# Antibody mutations against an HTH hxlR-type protein

The target was an HTH hxlR-type domain-containing protein from Actinomycetes.

Target sequence: MSQDSGPTNLGGPRVCPIADALTVVGERWSLLVLRELDFGVHRFSDIQVNTGAPRETLALRLKRLEDAGLIERRQYSARPPRAEYHLTESGRDIAPVLAALRRWGERHVAPVG

Starting antibody Fv, numbered sequentially along each chain: VH: QVQLQESGPGLVAPSQSLSITCTVSGFSLTEYQVNWVRQPPGKGLEWLGMIRVNGNTNYNSALKSRLSISKDNSKSQVFLKMNSLHTDDTARYYCARDLGIGLDYWGQGTTLTVSS VL: DIVLTQSPASLSASVGETVTITCRASGNVRNFLAWYQQKQGKSPQLLVYYASFLEDGVPSRFSGSGSGTQYSLKINSLQPDDFGSYYCQHNIDYPATFGGGTKLEIK

Folding the sequences together gives this model.
């Protein structure tokens, strides 16, 4: 929902597309999950190792991203049942944001050593 | 600082095999994927293939029966192998770092000449 | 495979002119399109990614635009340093093919 206030807005937080995006990708580890999927890492355990997210938290982040339509779960084995996570078209479109974050990080944040 | 450097044999006879090594520094192959691109003399760029962080590969459709890309993360090296060389394979061969949306750093390239 | 057709194949222009190079894709690439500059004897350099984002260090007189199957690179106010070859590349899918290139010569 958009708010169309008159000449002056003295209340509440600013409403903007960045704030809207952060409701989906702004939680801890959410963008790192998307990074992993963008580079071809699809299995839960591999995503967990590469992100460092706690198991239960990773499950919640994957569910939230799936509910928002950025990722989908695909079963690739029936015996035993195994699934992978993949970017949707919407999820793939985060790629320029990930590239910008990577570059900003390289320039402005010292590597944890 | 990010660098990629290709090294290869320079001159190879037809029907033999090629091996070119891309040595990278300033970034980790566990965090970035790498592409191979070639350029015949006086011609344009031709995408050859790539290797993802997880080791999966994709290849140029016309060349895939002759190409193999692999890597050694601990040595910071990516390898291009090509079998059954012919004179049309004469080109400058580049490796390039893949941002996921573009190739932001390129090696200087190494020239391969395929000649009797 | 998606084929990229660049036009023109070659182009001569004077310093100070504005030029536009086009890249037509045989299928929708959804802005997953990059532009590269290659000066003679040098490696290619990334200019534009995701159709319209300028790589750091690239002068603002360069701009990318387009959507779907039609993309353009525009160079305002040509400088002597801008001559060389230009390539588009898509990466919506594999193989991540290049266009045939455009050679830009400055009069």
């Amino acid at each position: 929902m958009s708010q169309d206030s008159g000449p002056t807005n003295l209340g509440g937080p600013r409403v903007c597309p960045i704030a809207d995006a952060l409701t989906v990708v702004g939680e801890r580890w959410s963008l790192l999950v998307l990074r992993e999927l963008d580079f071809g890492v699809h299995r839960f355990s591999d995503i967990q190792v590469n992100t460092g997210a706690p198991r239960e938290t990773l499950a919640l982040r994957l569910k939230r991203l799936e509910d928002a339509g950025l990722i989908e779960r695909r079963q690739y084995s029936a015996r035993p049942p195994r699934a992978e996570y993949h970017l949707t078209e919407s999820g793939r479109d985060i790629a320029p944001v990930l590239a910008a974050l990577r570059r900003w990080g390289e320039r402005h944040v010292a590597p944890v050593g | 600082q990010v660098q990629l450097q290709e090294s290869g044999p320079g001159l190879v006879a037809p029907s033999q095999s090629l091996s070119i090594t891309c040595t990278v520094s300033g970034f980790s192959l566990t965090e970035y994927q790498v592409n191979w691109v070639r350029q015949p003399p006086g011609k344009g760029l031709e995408w050859l293939g790539m290797i993802r962080v997880n080791g999966n590969t994709n290849y140029n459709s016309a060349l895939k029966s002759r190409l193999s890309i692999s890597k050694d993360n601990s040595k910071s090296q990516v390898f291009l192998k090509m079998n059954s060389l012919h004179t049309d394979d004469t080109a400058r061969y580049y490796c390039a770092r893949d941002l996921g949306i573009g190739l932001d750093y390129w090696g200087q390239g190494t020239t391969l000449t395929v000649s009797s | 495979d998606i084929v990229l057709t660049q036009s023109p194949a070659s182009l001569s222009a004077s310093v100070g002119e504005t030029v536009t190079i086009t890249c037509r894709a045989s299928g929708n690439v959804r802005n997953f399109l990059a532009w590269y500059q290659q000066k003679q004897g040098k490696s290619p350099q990334l200019l534009v990614y995701y159709a319209s984002f300028l790589e750091d260090g690239v002068p603002s007189r360069f701009s990318g635009s387009g959507s779907g199957t039609q993309y353009s690179l525009k160079i305002n106010s040509l400088q002597p340093d801008d001559f060389g070859s230009y390539y588009c590349q898509h990466n919506i899918d594999y193989p991540a093919t290049f266009g045939g290139g455009t050679k830009l010569e400055i009069k």

All structures and effects described here came from prediction rather than measurement, and real binding may differ.

## 1. Heavy-chain G100K

Heavy-chain G100, in CDR-H3, only grazed target D38, F39 and R92. Its mutation to lysine was predicted to leave binding about the same. The lysine lay against target D38 and hydrogen-bonded to its backbone, but formed no salt bridge. The cost of ordering a long, flexible side chain may have offset these contacts. The starting sequence remained the working design.

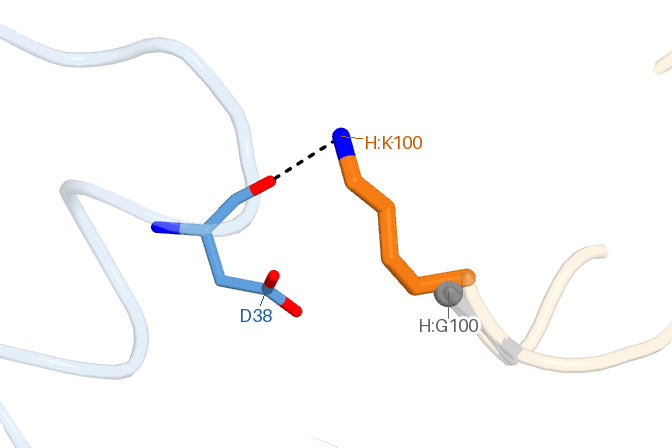
Heavy-chain G100K beside target D38, with the old side chain gray, the new one orange and target residues blue. Dashes in these pictures mark polar contacts in a single prediction; only those that persist from model to model count as bonds in the text.

## 2. Light-chain Y49K

The framework residue Y49 of the light chain had no steady contact with the target. Lysine here was predicted to diminish binding greatly, and the mutant could not be placed reliably on the target. Lost contacts could not explain this. The tyrosine may have supported neighboring loops, or a positive charge may have been unwelcome near target R103. The mutation was dropped.

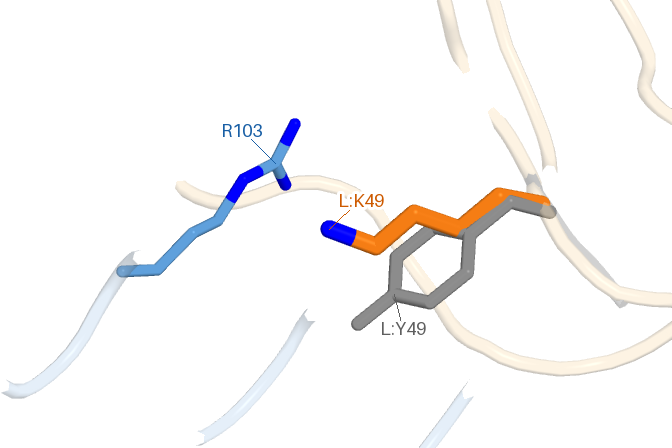
Light-chain Y49K near target R103, laid onto the working design's pose.

## 3. Heavy-chain Y32R and L99F, light-chain F32L

Heavy-chain Y32, in CDR-H1, rested against target R102 and hydrogen-bonded to E106. Heavy-chain L99, in CDR-H3, packed against target A99 and R103, while light-chain F32, in CDR-L1, lay against target R92.

A large loss of binding was predicted for the triple mutant, which was discarded. No dependable pose emerged. Removing two aromatic rings from target arginines could have been costly, but no single mutation could be blamed.

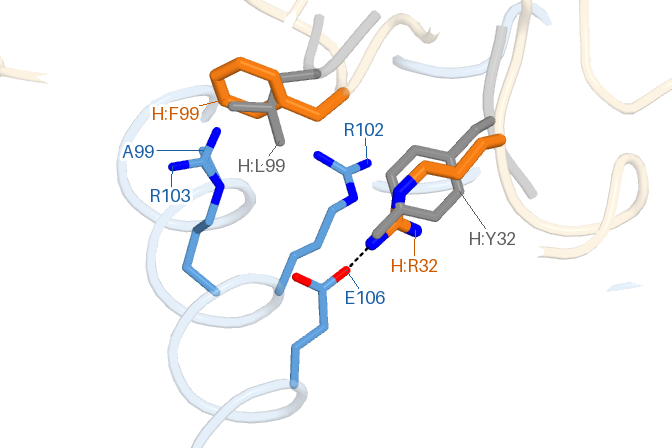
Heavy-chain L99F and Y32R with target A99, R102, R103 and E106.

## 4. Light-chain Y49R

This mutant put arginine in place of light-chain Y49, the framework tyrosine without a lasting target contact. It was predicted to diminish binding sharply and was set aside. As with lysine, the binding orientation became uncertain. Both substitutions removed a ring and added positive charge, so lost structural support and repulsion from target R103 remained equally plausible.

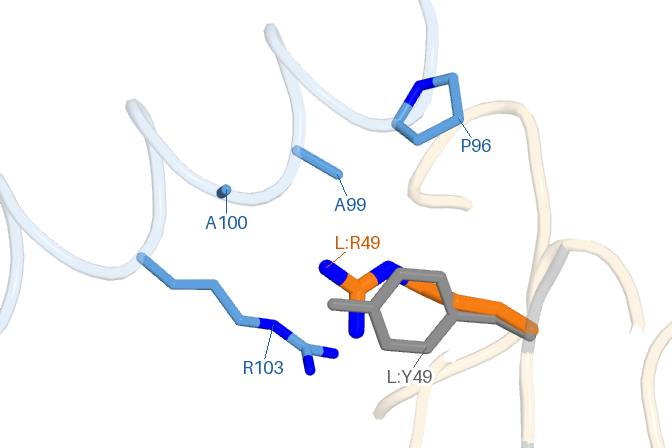
Light-chain Y49R, overlaid on the working design's pose, with target P96, A99, A100 and R103.

## 5. Heavy-chain Q33M

Heavy-chain Q33, in CDR-H1, packed against target F39. Methionine made little difference to predicted binding, and glutamine stayed. The new side chain also met F39, while heavy-chain L99 lost touch with target R103. The similar lengths of glutamine and methionine probably let either cover the ring.

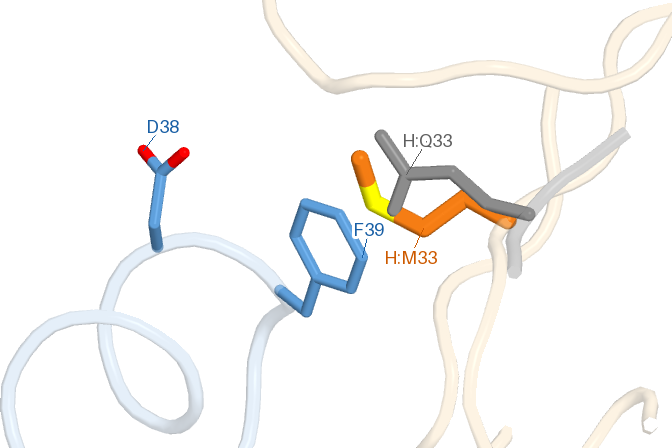
Heavy-chain Q33M with target D38 and F39.

## 6. Heavy-chain D104E

In CDR-H3, heavy-chain D104 formed a salt bridge with target R103. Lengthening it to glutamate was predicted neither to boost nor to diminish binding appreciably. The bridge survived, suggesting that the flexible arginine could accommodate either acid. The working design kept aspartate.

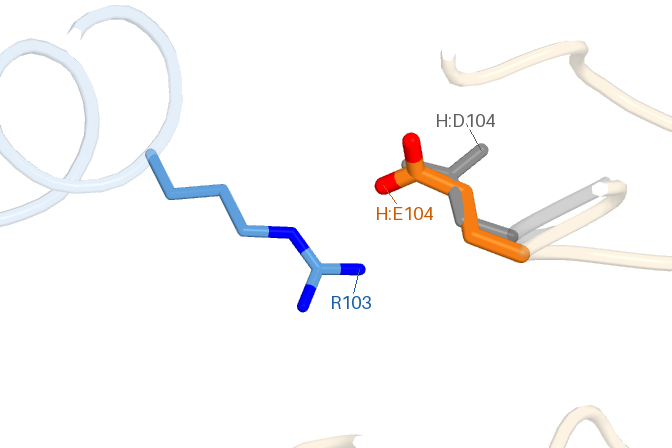
Heavy-chain D104E beside target R103.

## 7. Heavy-chain Y32F, light-chain R30H and Y50N

Heavy-chain Y32 touched target R102 and E106. Light-chain R30, in CDR-L1, lay against target E89 and formed a salt bridge with D93, and light-chain Y50, in CDR-L2, covered target P96.

Together, the mutations were predicted to diminish binding severely, and none was kept. The complex had no well-defined arrangement. The mutant had given up a hydroxyl group, a full positive charge and a ring suited to proline packing, any of which might have mattered.

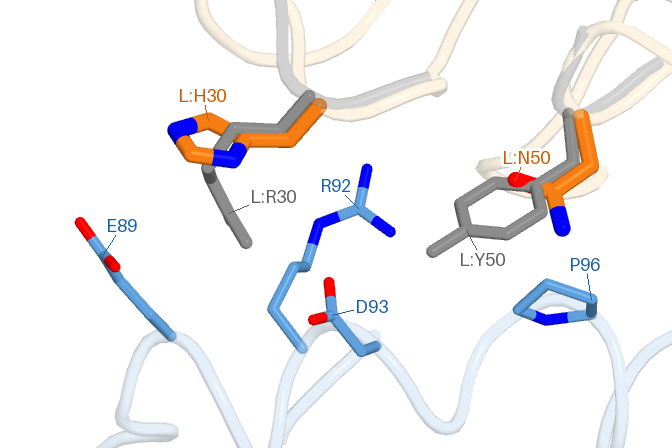
Light-chain R30H and Y50N, placed on the working design's pose, with target E89, R92, D93 and P96.

## 8. Heavy-chain Y32R, I101F and D104P

Heavy-chain Y32 met target R102 and E106, heavy-chain I101 in CDR-H3 packed against target A95, P96 and A99, and heavy-chain D104 paired with target R103.

Predicted binding fell steeply, so the working design was unchanged. The prediction did not settle on a pose. Arginine might have repelled target R102, phenylalanine might have crowded the helix, and proline removed an acid while constraining the loop. These effects could not be separated.

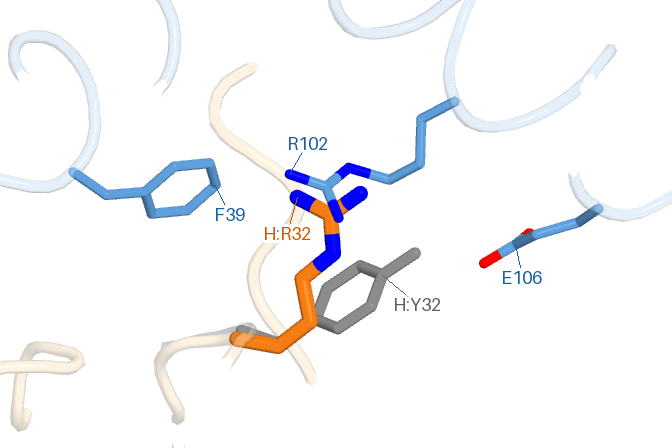
Heavy-chain Y32R, superimposed on the working design's pose, with target F39, R102 and E106.

## 9. Heavy-chain R97P

Heavy-chain R97, at the base of CDR-H3, formed a salt bridge with target E106. Proline was predicted to diminish binding and was not adopted. This mutant also lacked a trustworthy pose. Proline has neither a charge nor a backbone NH, so a distorted loop was as plausible a cause as the missing bridge.

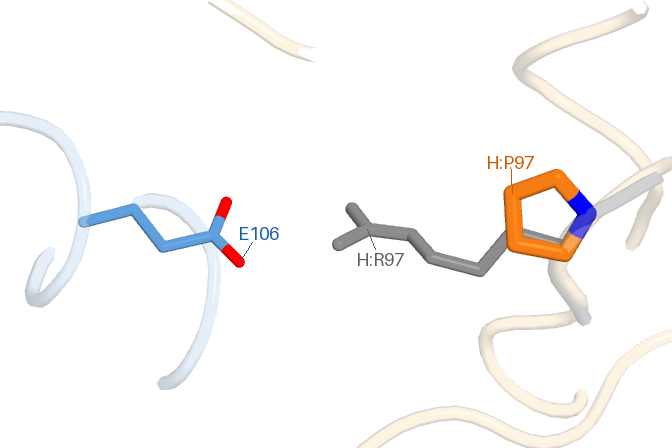
Heavy-chain R97P with target E106.

## 10. Heavy-chain I101V

Heavy-chain I101 sat against the helical surface formed by target A95, P96 and A99. Shortening it to valine was predicted to boost binding, and this mutant became the working design. Valine kept A95 and P96 but no longer reached A99. No added contact explained the gain, though the smaller branched side chain may have fitted the helix with less strain.

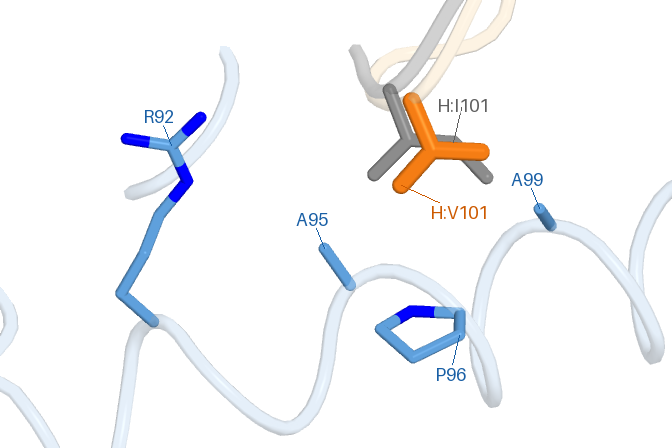
Heavy-chain I101V with target R92, A95, P96 and A99.

## 11. Heavy-chain T30N, N54G and G100S

In the working design, heavy-chain T30 in CDR-H1 brushed target F39, and heavy-chain G100 brushed target R92. Heavy-chain N54, in CDR-H2, hydrogen-bonded to the backbone of target G40 and packed against V41.

The combination was predicted to boost binding, and all three mutations were carried forward. Heavy-chain N30 had no persistent contact, and G54 only skimmed target F39, G40 and V41. Heavy-chain S100, however, hydrogen-bonded to target D38 and R92, made a further backbone hydrogen bond to R92, and packed against F39. A short hydroxyl side chain can bridge oppositely charged neighbors, making serine a likely contributor, although it was not tested alone.

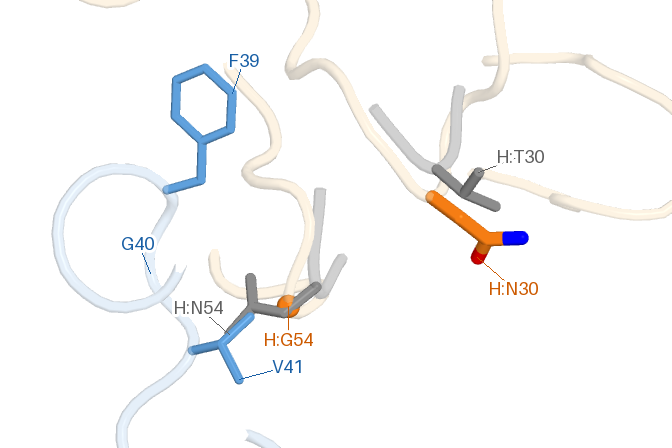
Heavy-chain N54G and T30N with target F39, G40 and V41.

## 12. Heavy-chain Y32N

Heavy-chain Y32 still lay against target R102 and hydrogen-bonded to E106. With asparagine, binding was predicted to be essentially unchanged, and tyrosine was retained. A hydrogen bond to target R102 replaced both earlier contacts and apparently compensated for them. The ring was therefore not indispensable in this background.

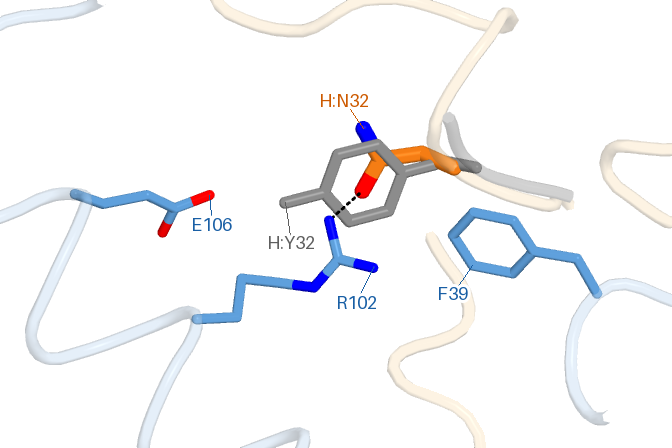
Heavy-chain Y32N with target F39, R102 and E106.

## 13. Heavy-chain E31I

Heavy-chain E31, in CDR-H1, made only glancing contact with target F39 and R102. A boost in binding was predicted for isoleucine, which joined the working design. Its backbone hydrogen-bonded to target R102. Since glutamate has the same backbone groups, the side chain probably acted indirectly, by shifting the loop.

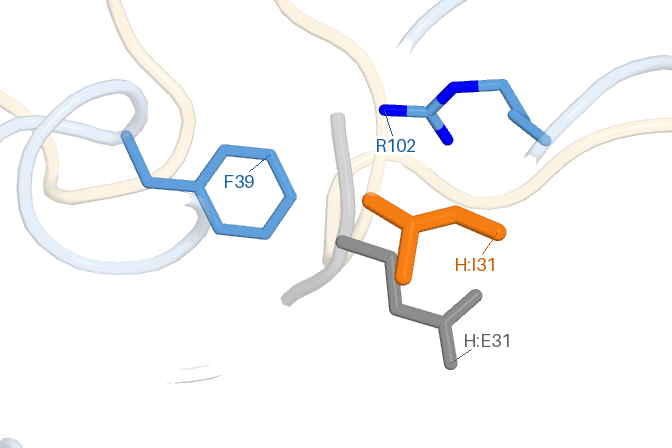
Heavy-chain E31I with target F39 and R102.

## 14. Heavy-chain Y32E, light-chain D56A

Heavy-chain Y32 contacted target R102 and E106, while light-chain D56, in CDR-L2, formed a salt bridge with target R107. The pair of mutations was predicted to diminish binding and was left behind.

Heavy-chain E32 formed a salt bridge with target R102, but light-chain A56 lost hold of the target. Elsewhere, heavy-chain R97 regained its bridge to target E106, heavy-chain L99 moved from target R103 to R102, and light-chain F53 met target P96. Heavy-chain I31 lost its bond to target R102, and heavy-chain N56 its packing against target G40. The losses seemingly outweighed the gains, though neither mutation was isolated.

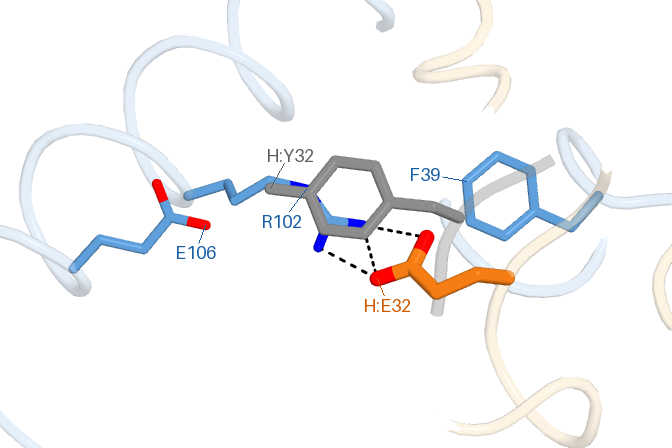
Heavy-chain Y32E with target F39, R102 and E106.

## 15. Heavy-chain R52W and L99F

Heavy-chain R52, in CDR-H2, hydrogen-bonded to the backbone of target D38 and packed against F39. Heavy-chain L99 now touched only target R103. This double mutant was predicted to boost binding and became the working design.

Heavy-chain W52 packed against target F39, and heavy-chain F99 spanned target A99 and R103. Heavy-chain Q33 took over the bond to the target D38 backbone, heavy-chain V53 gained a backbone-to-backbone bond with target F39, and heavy-chain R97 no longer sat near the like charge of target R103. Heavy-chain N56 lost its packing against target G40, and heavy-chain S100 its backbone bond to target R92.

Broader aromatic surfaces plausibly helped, but the credit could not be divided. L99F had also appeared in mutant 3, so its effect evidently had to be judged alongside its neighbors.

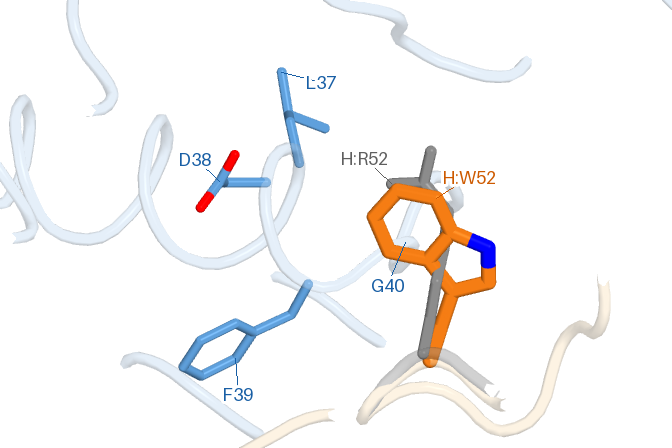
Heavy-chain R52W with target L37, D38, F39 and G40.

## The final design

Mutant 15 was the best overall and was predicted to boost binding greatly over the start, with a confidently modelled interface. It carried heavy-chain T30N, E31I, R52W, N54G, L99F, G100S and I101V, with the light chain unchanged.

Final sequence: VH: QVQLQESGPGLVAPSQSLSITCTVSGFSLNIYQVNWVRQPPGKGLEWLGMIWVGGNTNYNSALKSRLSISKDNSKSQVFLKMNSLHTDDTARYYCARDFSVGLDYWGQGTTLTVSS VL: DIVLTQSPASLSASVGETVTITCRASGNVRNFLAWYQQKQGKSPQLLVYYASFLEDGVPSRFSGSGSGTQYSLKINSLQPDDFGSYYCQHNIDYPATFGGGTKLEIK

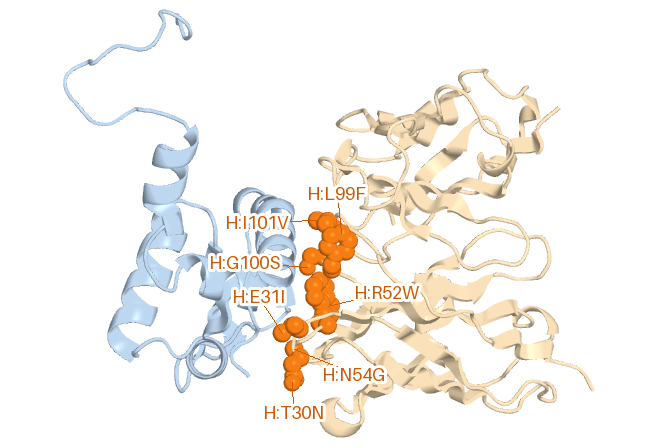
The final complex, with the target pale blue, the antibody pale orange and the mutated side chains as orange spheres.

## What the predictions favored

Around target D38, F39 and G40, the predictions favored aromatic and aliphatic packing from heavy-chain W52 and V53, hydrogen bonds to the target backbone, and a short polar heavy-chain S100 facing D38. Along the target helix, they favored compact heavy-chain V101 against A95 and P96, with rings at heavy-chain F99 over A99 and R103, light-chain Y50 over P96, and light-chain F32 against R92.

Complementary charges flanked this packing: heavy-chain D104 and light-chain E55 met target R103, light-chain D56 met target R107, and light-chain R30 met target D93. Target R102 accepted a backbone bond from heavy-chain I31 and either tyrosine or asparagine at heavy-chain position 32.

The predictions argued against basic residues at light-chain position 49 and proline at heavy-chain position 97. They also disfavored combinations that stripped away several established ring contacts or salt bridges, and a new charge pair did not guarantee a gain.